Scientist: The target is a peptidylprolyl isomerase from Stramenopiles, possibly a single domain of it: MGHREKEYSALDLKAGEVQVEVFVAGDGVNYPRKGQTVVVHYTAYLQDGKKFDSSRDRDKPFKFKLGAEQVIPGLDEGIERLCMKERAKIYIPADKAYGKRGFPGLYPFLYLPPNTNLVFDIELVTFK

The starting design is a 63-residue minibinder: QSPFSTMPVSPKTVEELEEKLKKNPKLDKKYEKFVNGEIEELPEDVQEFKRKFFEKVDKEIQQ

This is the structural model for those sequences.
């Protein structure tokens, strides 16, 4: 039978702090720096655990320049803490995501309200 | 490539969208009504404007 369910989306999040929970170890040595292009697979969840986006559903890794404000600041912070091939849950407080404004109409069917914490399952595939 | 994926774009990119919307008063007025809760759904013409904007952003990021 199944395991007892855990409240992933209800985990304690330090006020204003990005938290990184590694669940697949990487190489332990190679960490990306600001300015480098990182390649990740991500799955994005609301605080209650509802998935709303995933690069895996598109079968295409997502690449971006780290620290270049191409993504929410919580991802820049969290991904800097990952080494090559590492996979982690990155808990992002609203202040490091979309803050008090939220993102109305992020998708046609998804309203991201103000003060929404996010959780990302990130695999750092590679970087250059 | 899904037209519904917008990536976890930065808040700065959202601000850019809003600045471009302000240059189109009819669309901006509809968007503001949605933001302040006067209407419950984002109007189709605003959605199309957003879709085109984020398509451009996605191309720039992926190069």
């Amino acid at each position: 039978m199944g395991h007892r369910e855990k409240e992933y989306s209800a985990l304690d999040l330090k006020a204003g702090e990005v938290q990184v929970e590694v669940f697949v170890a990487g190489d332990g040595v190679n960490y990306p720096r600001k300015g480098q292009t990182v390649v990740v697979h991500y799955t994005a969840y609301l605080q209650d655990g509802k998935k709303f986006d995933s690069s895996r559903d598109r079968d295409k890794p997502f690449k971006f320049k780290l620290g270049a404000e191409q993504v929410i600041p919580g991802l820049d912070e969290g991904i800097e803490r990952l080494c090559m091939k590492e996979r982690a849950k990155i808990y992002i407080p609203a202040d490091k995501a979309y803050g008090k404004r939220g993102f109305p109409g992020l998708y046609p069917f998804l309203y991201l309200p103000p003060n929404t914490n996010l959780v990302f399952d990130i695999e750092l595939v590679t970087f250059k | 490539q899904s037209p519904f994926s917008t990536m976890p774009v930065s808040p700065k990119t959202v601000e850019e969208l809003e600045e471009k919307l302000k240059k189109n008063p009819k669309l901006d007025k509809k968007y503001e009504k949605f933001v302040n809760g006067e209407i419950e759904e984002l109007p189709e013409d605003v959605q199309e404007f957003k879709r085109k904007f984020f398509e451009k952003v996605d191309k720039e990021i992926q190069q």

How does it sit?

Colleague: The structures are predictions, and every effect on binding described here is calculated rather than measured. The binder's opening loop lays Pro8 against target Tyr42, Phe62, Leu75 and Phe120, while residues 8 to 10 hydrogen-bond to target Ile72, Tyr98, Gln70 and Glu69. In helix 1, Lys12 and Glu18 form salt bridges with target Glu69 and Arg101. Helices 2 and 3 meet the target loop running from Phe103 to Tyr111, and the end of helix 3 reaches target Phe62 to Phe64.

Scientist: Take each candidate against the working design, which is replaced only when a candidate does better. Binder Ser10 hydrogen-bonds to the backbones of target Glu69 and Gln70 and rests on Val71. What does Ser10→Ile do?

Colleague: The modelled interface deteriorates, and no reliable pose emerges. Isoleucine has no hydroxyl to offer the target backbone and may be too bulky here, though that is only inference.

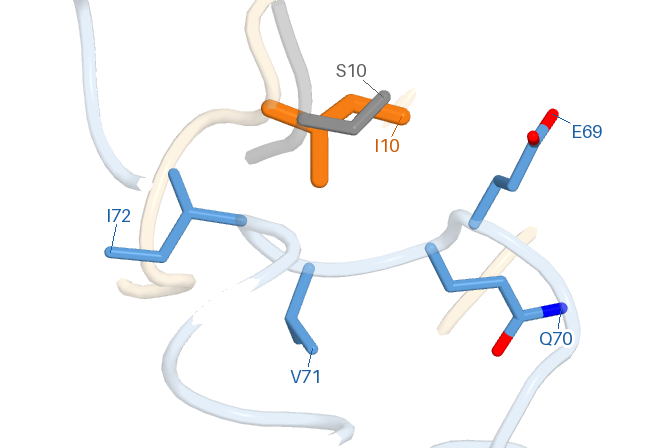
Ser10→Ile beside target Glu69 to Ile72, with the old side chain gray, the new one orange and target residues blue. Throughout, dashed lines are the polar contacts of just the one model drawn; the text counts only contacts that most of the models share.

Scientist: What about Ser2→Pro with Lys50→Glu? Loop residue Ser2 grazes target Arg58, and Lys50 in helix 3 hydrogen-bonds to the backbone of target Gly105.

Colleague: The pair is computed to be favorable and enters the working design. Pro2 settles on target Phe109, and Glu50 bonds to the backbone of target Leu106. Proline suits an aromatic face, but either change could be responsible.

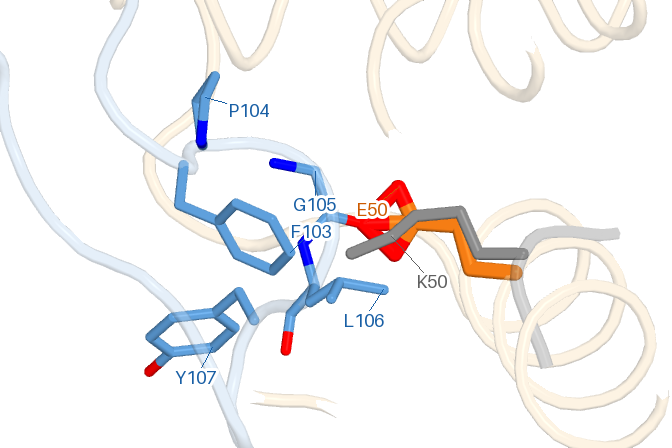
Lys50→Glu beside target Phe103 to Tyr107.

Scientist: The binder's terminal Gln63 has no lasting target contact. And Gln63→Asn?

Colleague: The modelled interface is essentially unchanged. Asn63 only brushes target Lys63, so a shorter amide probably has little to gain or lose.

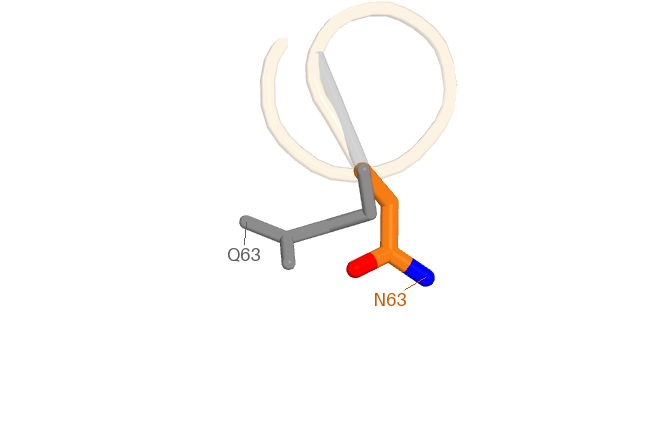
Gln63→Asn, with no target residue near enough to draw.

Scientist: Next is Thr6→Lys with Tyr31→Ala. Thr6 in the opening loop touches target Leu110, and Tyr31 in helix 2 lies against target Gly105.

Colleague: That combination is computed to be unfavorable. Lys6 moves onto target Phe103, while Ala31 hardly reaches target Leu106. Losing the ring's coverage could hurt, as could a charge among nonpolar groups.

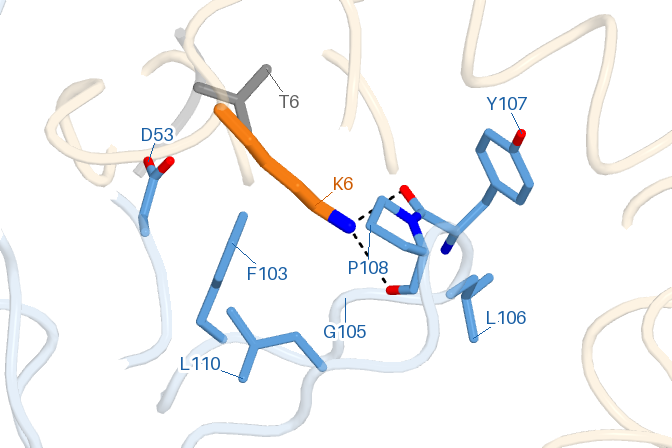
Thr6→Lys among target Asp53, Phe103, Gly105 to Pro108 and Leu110.

Scientist: How do Met7→Phe, Val9→Glu and Gln62→His fare together? Met7 skims target Asp53 and Phe120, and Val9's backbone bonds to target Tyr98. Gln62, ending helix 3, touches target Phe62 and hydrogen-bonds to Lys63.

Colleague: The modelled interface holds about level, so none is kept. Phe7 nestles among target Tyr42, Phe62, Val71, Leu75 and Phe120, while Glu9 and His62 preserve hydrogen bonds to the same partners. The added packing may be offset by a cost elsewhere.

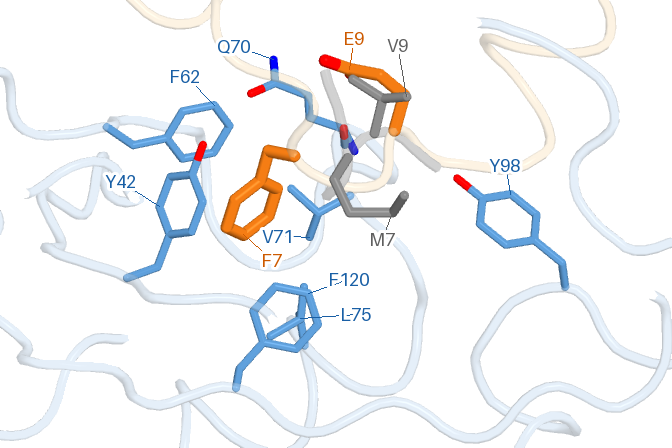
Met7→Phe and Val9→Glu with target Tyr42, Phe62, Gln70, Val71, Leu75, Tyr98 and Phe120.

Scientist: Consider Glu18→Lys with Gln63→Arg. Binder Glu18 pairs with target Arg101, and Gln63 is free.

Colleague: Here the modelled interface deteriorates. Lys18 puts a positive charge near target Arg101, and Arg63 makes only glancing contact with target Lys63. Trading a salt bridge for repulsion is the likelier cause.

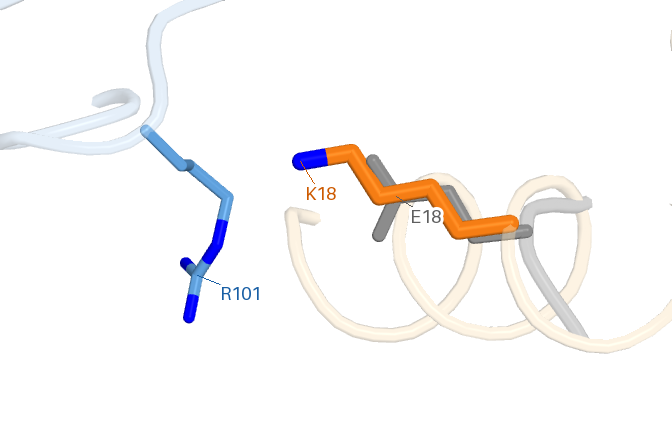
Glu18→Lys beside target Arg101.

Scientist: And Pro3→Glu with Lys12→Phe? Pro3 in the loop just reaches target Arg58, while Lys12 leans on target Glu69 and forms a salt bridge with it.

Colleague: The result is computed to be unfavorable. Glu3 gains no firm hold on target Arg58, and Phe12 finds no stable partner. The missing salt bridge plausibly explains it, although both positions differ.

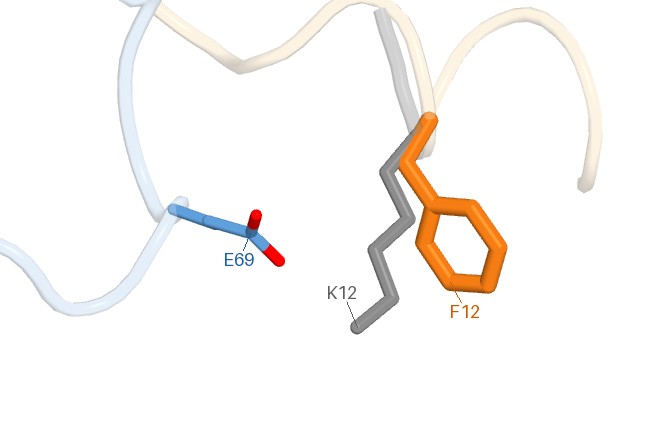
Lys12→Phe beside target Glu69.

Scientist: What happens with Val9→Glu alone, at the loop residue whose backbone bonds to target Tyr98?

Colleague: The modelled interface deteriorates, and the binder's placement becomes uncertain. A carboxylate may be poorly suited to the nearby aromatic rings. Yet it is tolerated alongside Phe7 and His62, so its cost seems to depend on context.

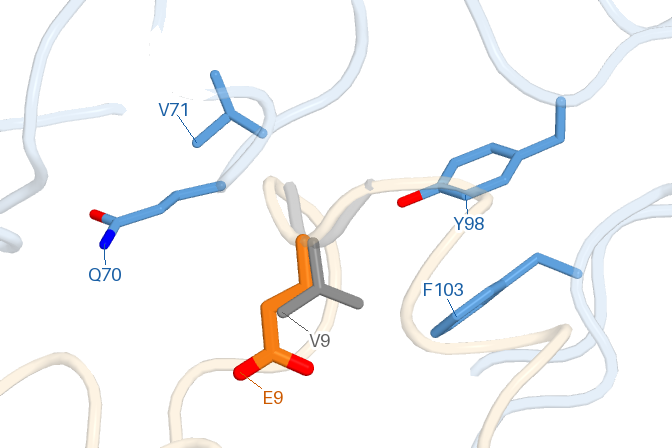
Val9→Glu near target Gln70, Val71, Tyr98 and Phe103.

Scientist: And Val9→Leu, at that same link to target Tyr98?

Colleague: It is computed to be about neutral, and valine stays. Leu9 retains the backbone hydrogen bond, suggesting room for a larger nonpolar side chain but no reward for it.

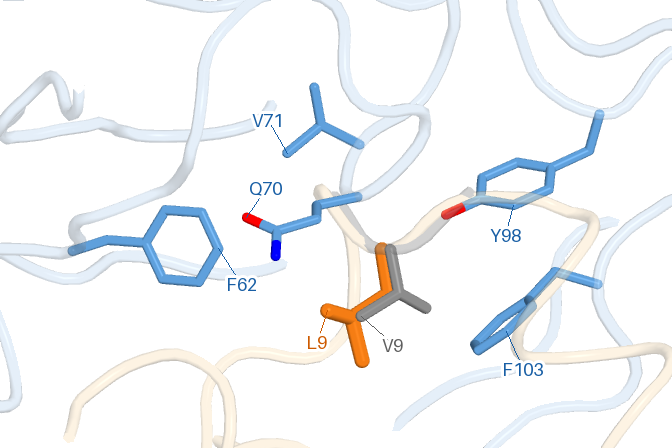
Val9→Leu near target Phe62, Gln70, Val71, Tyr98 and Phe103.

Scientist: Binder Asp58 in helix 3 makes marginal contact with target Phe62. What does Asp58→Tyr give?

Colleague: The modelled interface improves greatly, and Tyr58 joins the working design. Its ring lies against both target Phe62 and Leu106, probably covering a hydrophobic patch that a short, charged aspartate cannot. Binder Thr6 also gains a backbone bond to target Asp53, and Gln47 meets target Tyr107.

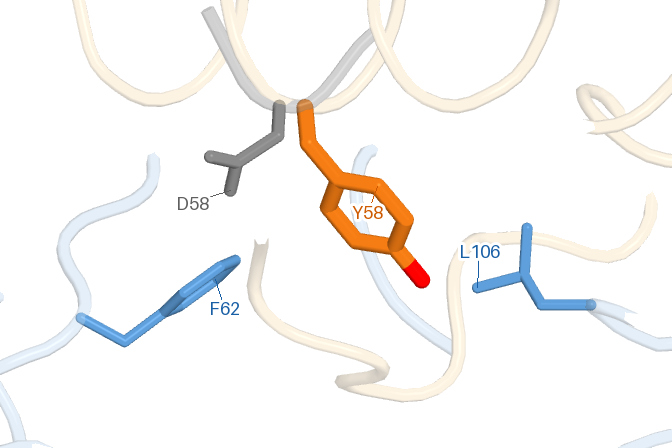
Asp58→Tyr with target Phe62 and Leu106.

Scientist: Now Phe4→Leu, Glu18→Thr and Gln47→Arg. Loop residue Phe4 rests on target Leu106, Glu18 pairs with target Arg101, and Gln47 in helix 3 touches target Tyr107.

Colleague: Together they are computed to be unfavorable. Leu4 and Thr18 lose their partners, and Arg47 only skirts target Pro108. Binder Pro2 and Ser5 also shed contacts, so the loss may be spread over several sites.

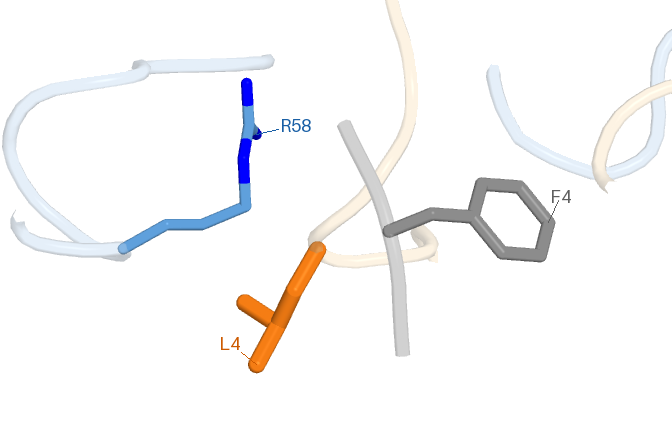
Phe4→Leu near target Arg58, with the old binder laid onto the new pose.

Scientist: What of Ser5→Ala, Glu50→Ser and Phe54→Tyr? Ser5 in the loop bonds to target Tyr42 and touches Phe62. In helix 3, Glu50 now only skims target Pro104 to Tyr107, while Phe54 covers target Phe103, Gly105 and Leu106.

Colleague: The modelled interface improves, and all three are carried forward. Ser50 sits against target Gly105 and bonds to its backbone, and Tyr54 keeps the same aromatic packing. Ala5 merely grazes target Arg58, but binder Thr6 gains backbone bonds to target Tyr42 and Arg58. A small hydroxyl may fit the glycine loop better, though no change can be credited alone.

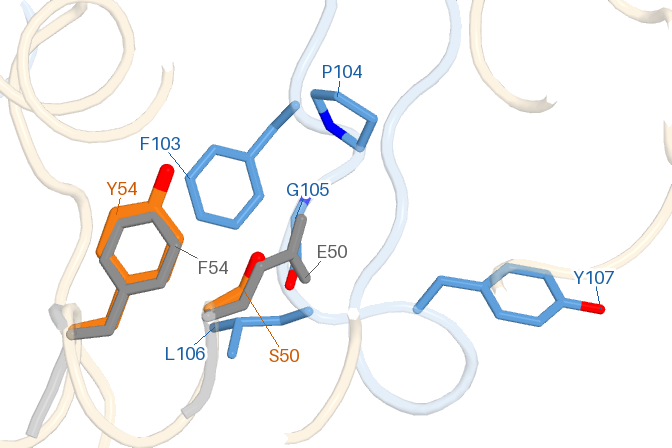
Phe54→Tyr and Glu50→Ser against target Phe103 to Tyr107.

Scientist: Binder Leu42, in the loop between helices 2 and 3, lies on target Tyr107. How about Leu42→Glu?

Colleague: It is computed to be strongly unfavorable. Glu42 still touches that tyrosine, but binder Phe34 loses target Pro104, and Phe4 loses target Phe109. A charge in this nonpolar spot may be costly to bury and may unsettle the binder's own packing.

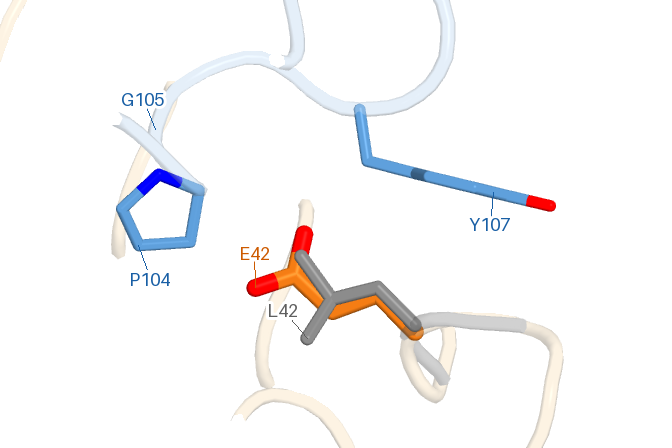
Leu42→Glu beside target Pro104, Gly105 and Tyr107.

Scientist: And Glu19→Asp, where helix 1 makes no regular contact with the target?

Colleague: The modelled interface hardly shifts, and glutamate stays. Asp19 is equally unengaged and carries the same charge, which probably explains the indifference.

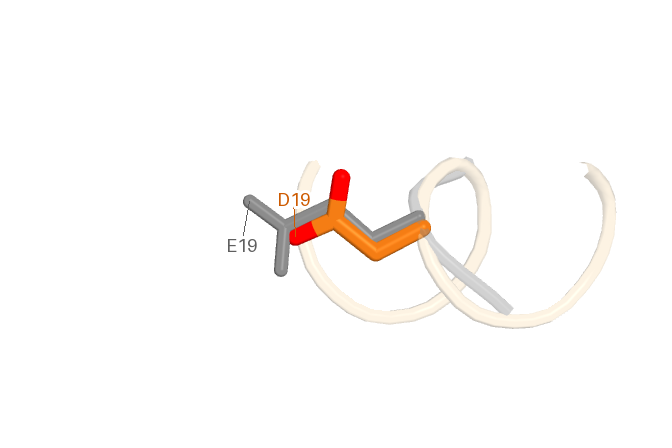
Glu19→Asp, with no target residue within drawing range.

Scientist: What does Glu18→Gln do by itself, at the salt bridge with target Arg101?

Colleague: The modelled interface deteriorates. Gln18 scarcely contacts the arginine. Since glutamine is nearly the same size, the negative charge appears to be what matters, consistent with the lysine and threonine candidates.

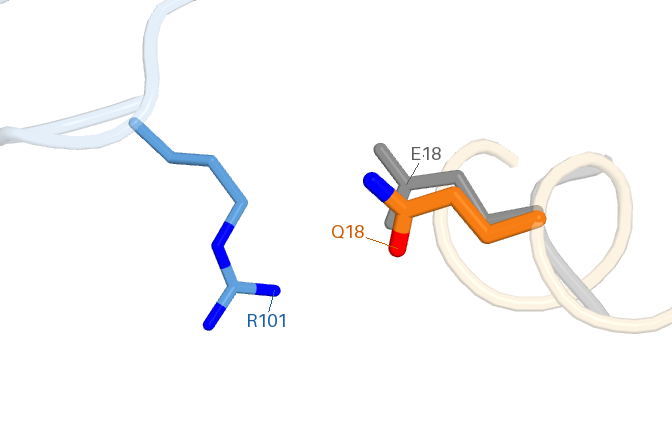
Glu18→Gln beside target Arg101.

Scientist: Take Pro8→Trp, Leu17→Gly and Lys29→Glu. Pro8 sits among target Tyr42, Phe62, Leu75 and Phe120, with a backbone bond to Ile72. Leu17 in helix 1 and Lys29 in helix 2 have no consistent target partners.

Colleague: This candidate is computed to be unfavorable. Trp8 keeps only target Phe62, while Gly17 and Glu29 remain unengaged. Tryptophan may be too large for the pocket, but glycine could also weaken helix 1.

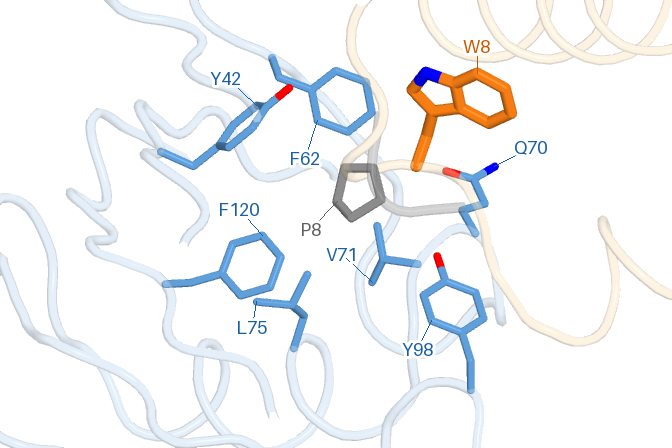
Pro8→Trp with target Tyr42, Phe62, Gln70, Val71, Leu75, Tyr98 and Phe120.

Scientist: Suppose Pro8→Trp, in that same pocket, comes with Pro3→Asn. Pro3 now rests on target Phe109.

Colleague: The modelled interface deteriorates sharply. Asn3 has no dependable contact. Trp8 holds target Tyr42, Phe120 and the Ile72 bond, but loses Phe62 and Leu75. Binder Thr6 forfeits hydrogen bonds too, suggesting a displaced loop.

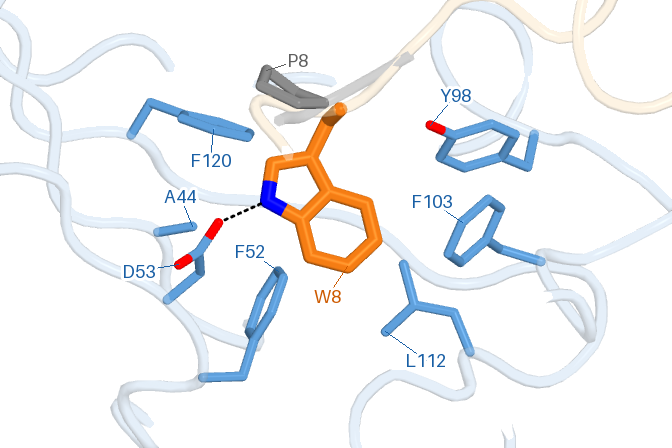
Pro8→Trp among target Ala44, Phe52, Asp53, Tyr98, Phe103, Leu112 and Phe120.

Scientist: And Pro8→Trp in the pocket with Thr13→Ile, at a helix 1 position lacking a firm target contact?

Colleague: That pairing is computed to be highly unfavorable. Ile13 gains contact with target Gln70. Trp8 touches target Phe62 and Val71 and keeps the Ile72 bond, but leaves Tyr42, Leu75 and Phe120. Binder Thr6's bonds are disturbed again, which points to a poor fit for the large ring.

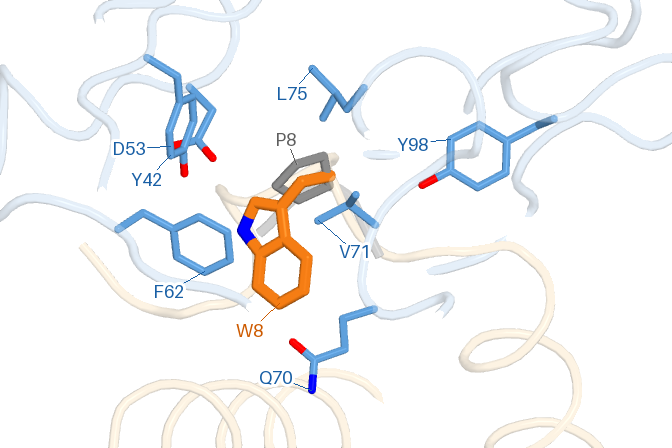
Pro8→Trp with target Tyr42, Asp53, Phe62, Gln70, Val71, Leu75 and Tyr98.

Scientist: What about Gln1→Gly with Pro8→Trp? Binder Gln1 touches target Asp57, and Pro8 occupies the pocket.

Colleague: A large deterioration appears in the modelled interface. Gly1 just brushes target Phe109, and Trp8 retains only target Phe62. Tryptophan is never tested alone, but four unfavorable candidates with different companions make it the likely cause. Proline's compact ring may simply fit this isomerase better.

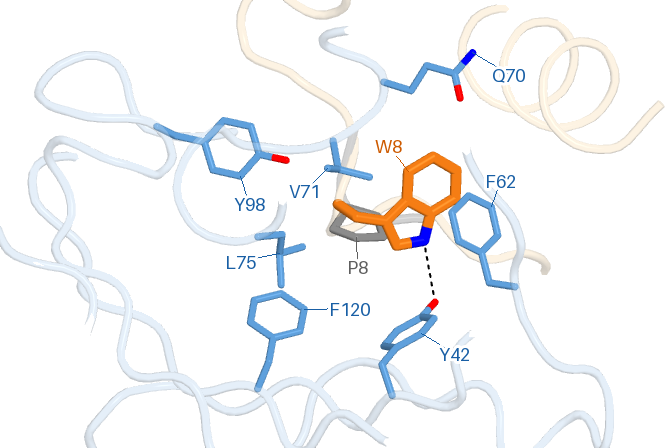
Pro8→Trp near target Tyr42, Phe62, Gln70, Val71, Leu75, Tyr98 and Phe120.

Scientist: Which design is best overall?

Colleague: The one carrying Ser2→Pro, Ser5→Ala, Lys50→Ser (by way of glutamate), Phe54→Tyr and Asp58→Tyr. Its modelled interface is much improved over the start and is predicted with confidence. Its sequence is: QPPFATMPVSPKTVEELEEKLKKNPKLDKKYEKFVNGEIEELPEDVQEFSRKFYEKVYKEIQQ

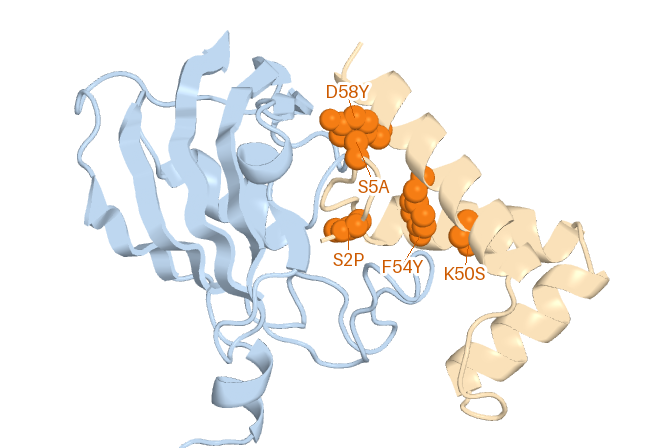
The whole final complex, with the target pale blue, the binder pale orange and side chains that differ from the start as orange spheres.

Scientist: So what does this target want from a binder?

Colleague: The predictions favor compact Pro8 in the pocket lined by target Tyr42, Phe62, Leu75 and Phe120. It is followed by a nonpolar residue at 9 and a small hydroxyl at 10, in a stretch that hydrogen-bonds to target Ile72, Tyr98, Gln70 and Glu69. They favor a negative charge at binder 18 for target Arg101 and, less certainly, a positive one at 12 for target Glu69.

Nonpolar coverage matters too: binder Pro2 to Phe4 on target Phe109, Leu42 on target Tyr107, and an aromatic at 54 over target Phe103 to Leu106, with Ser50 bonding to the glycine there. Tyrosine at binder 58 gives the clearest single predicted gain, although its contacts with target Phe62 and Leu106 are not steady in the final model.

The predictions argue against tryptophan at binder 8, isoleucine at 10, glutamate at 42 or on its own at 9, and removing the negative charge at 18. Conservative changes at 19 and 63 make little computed difference.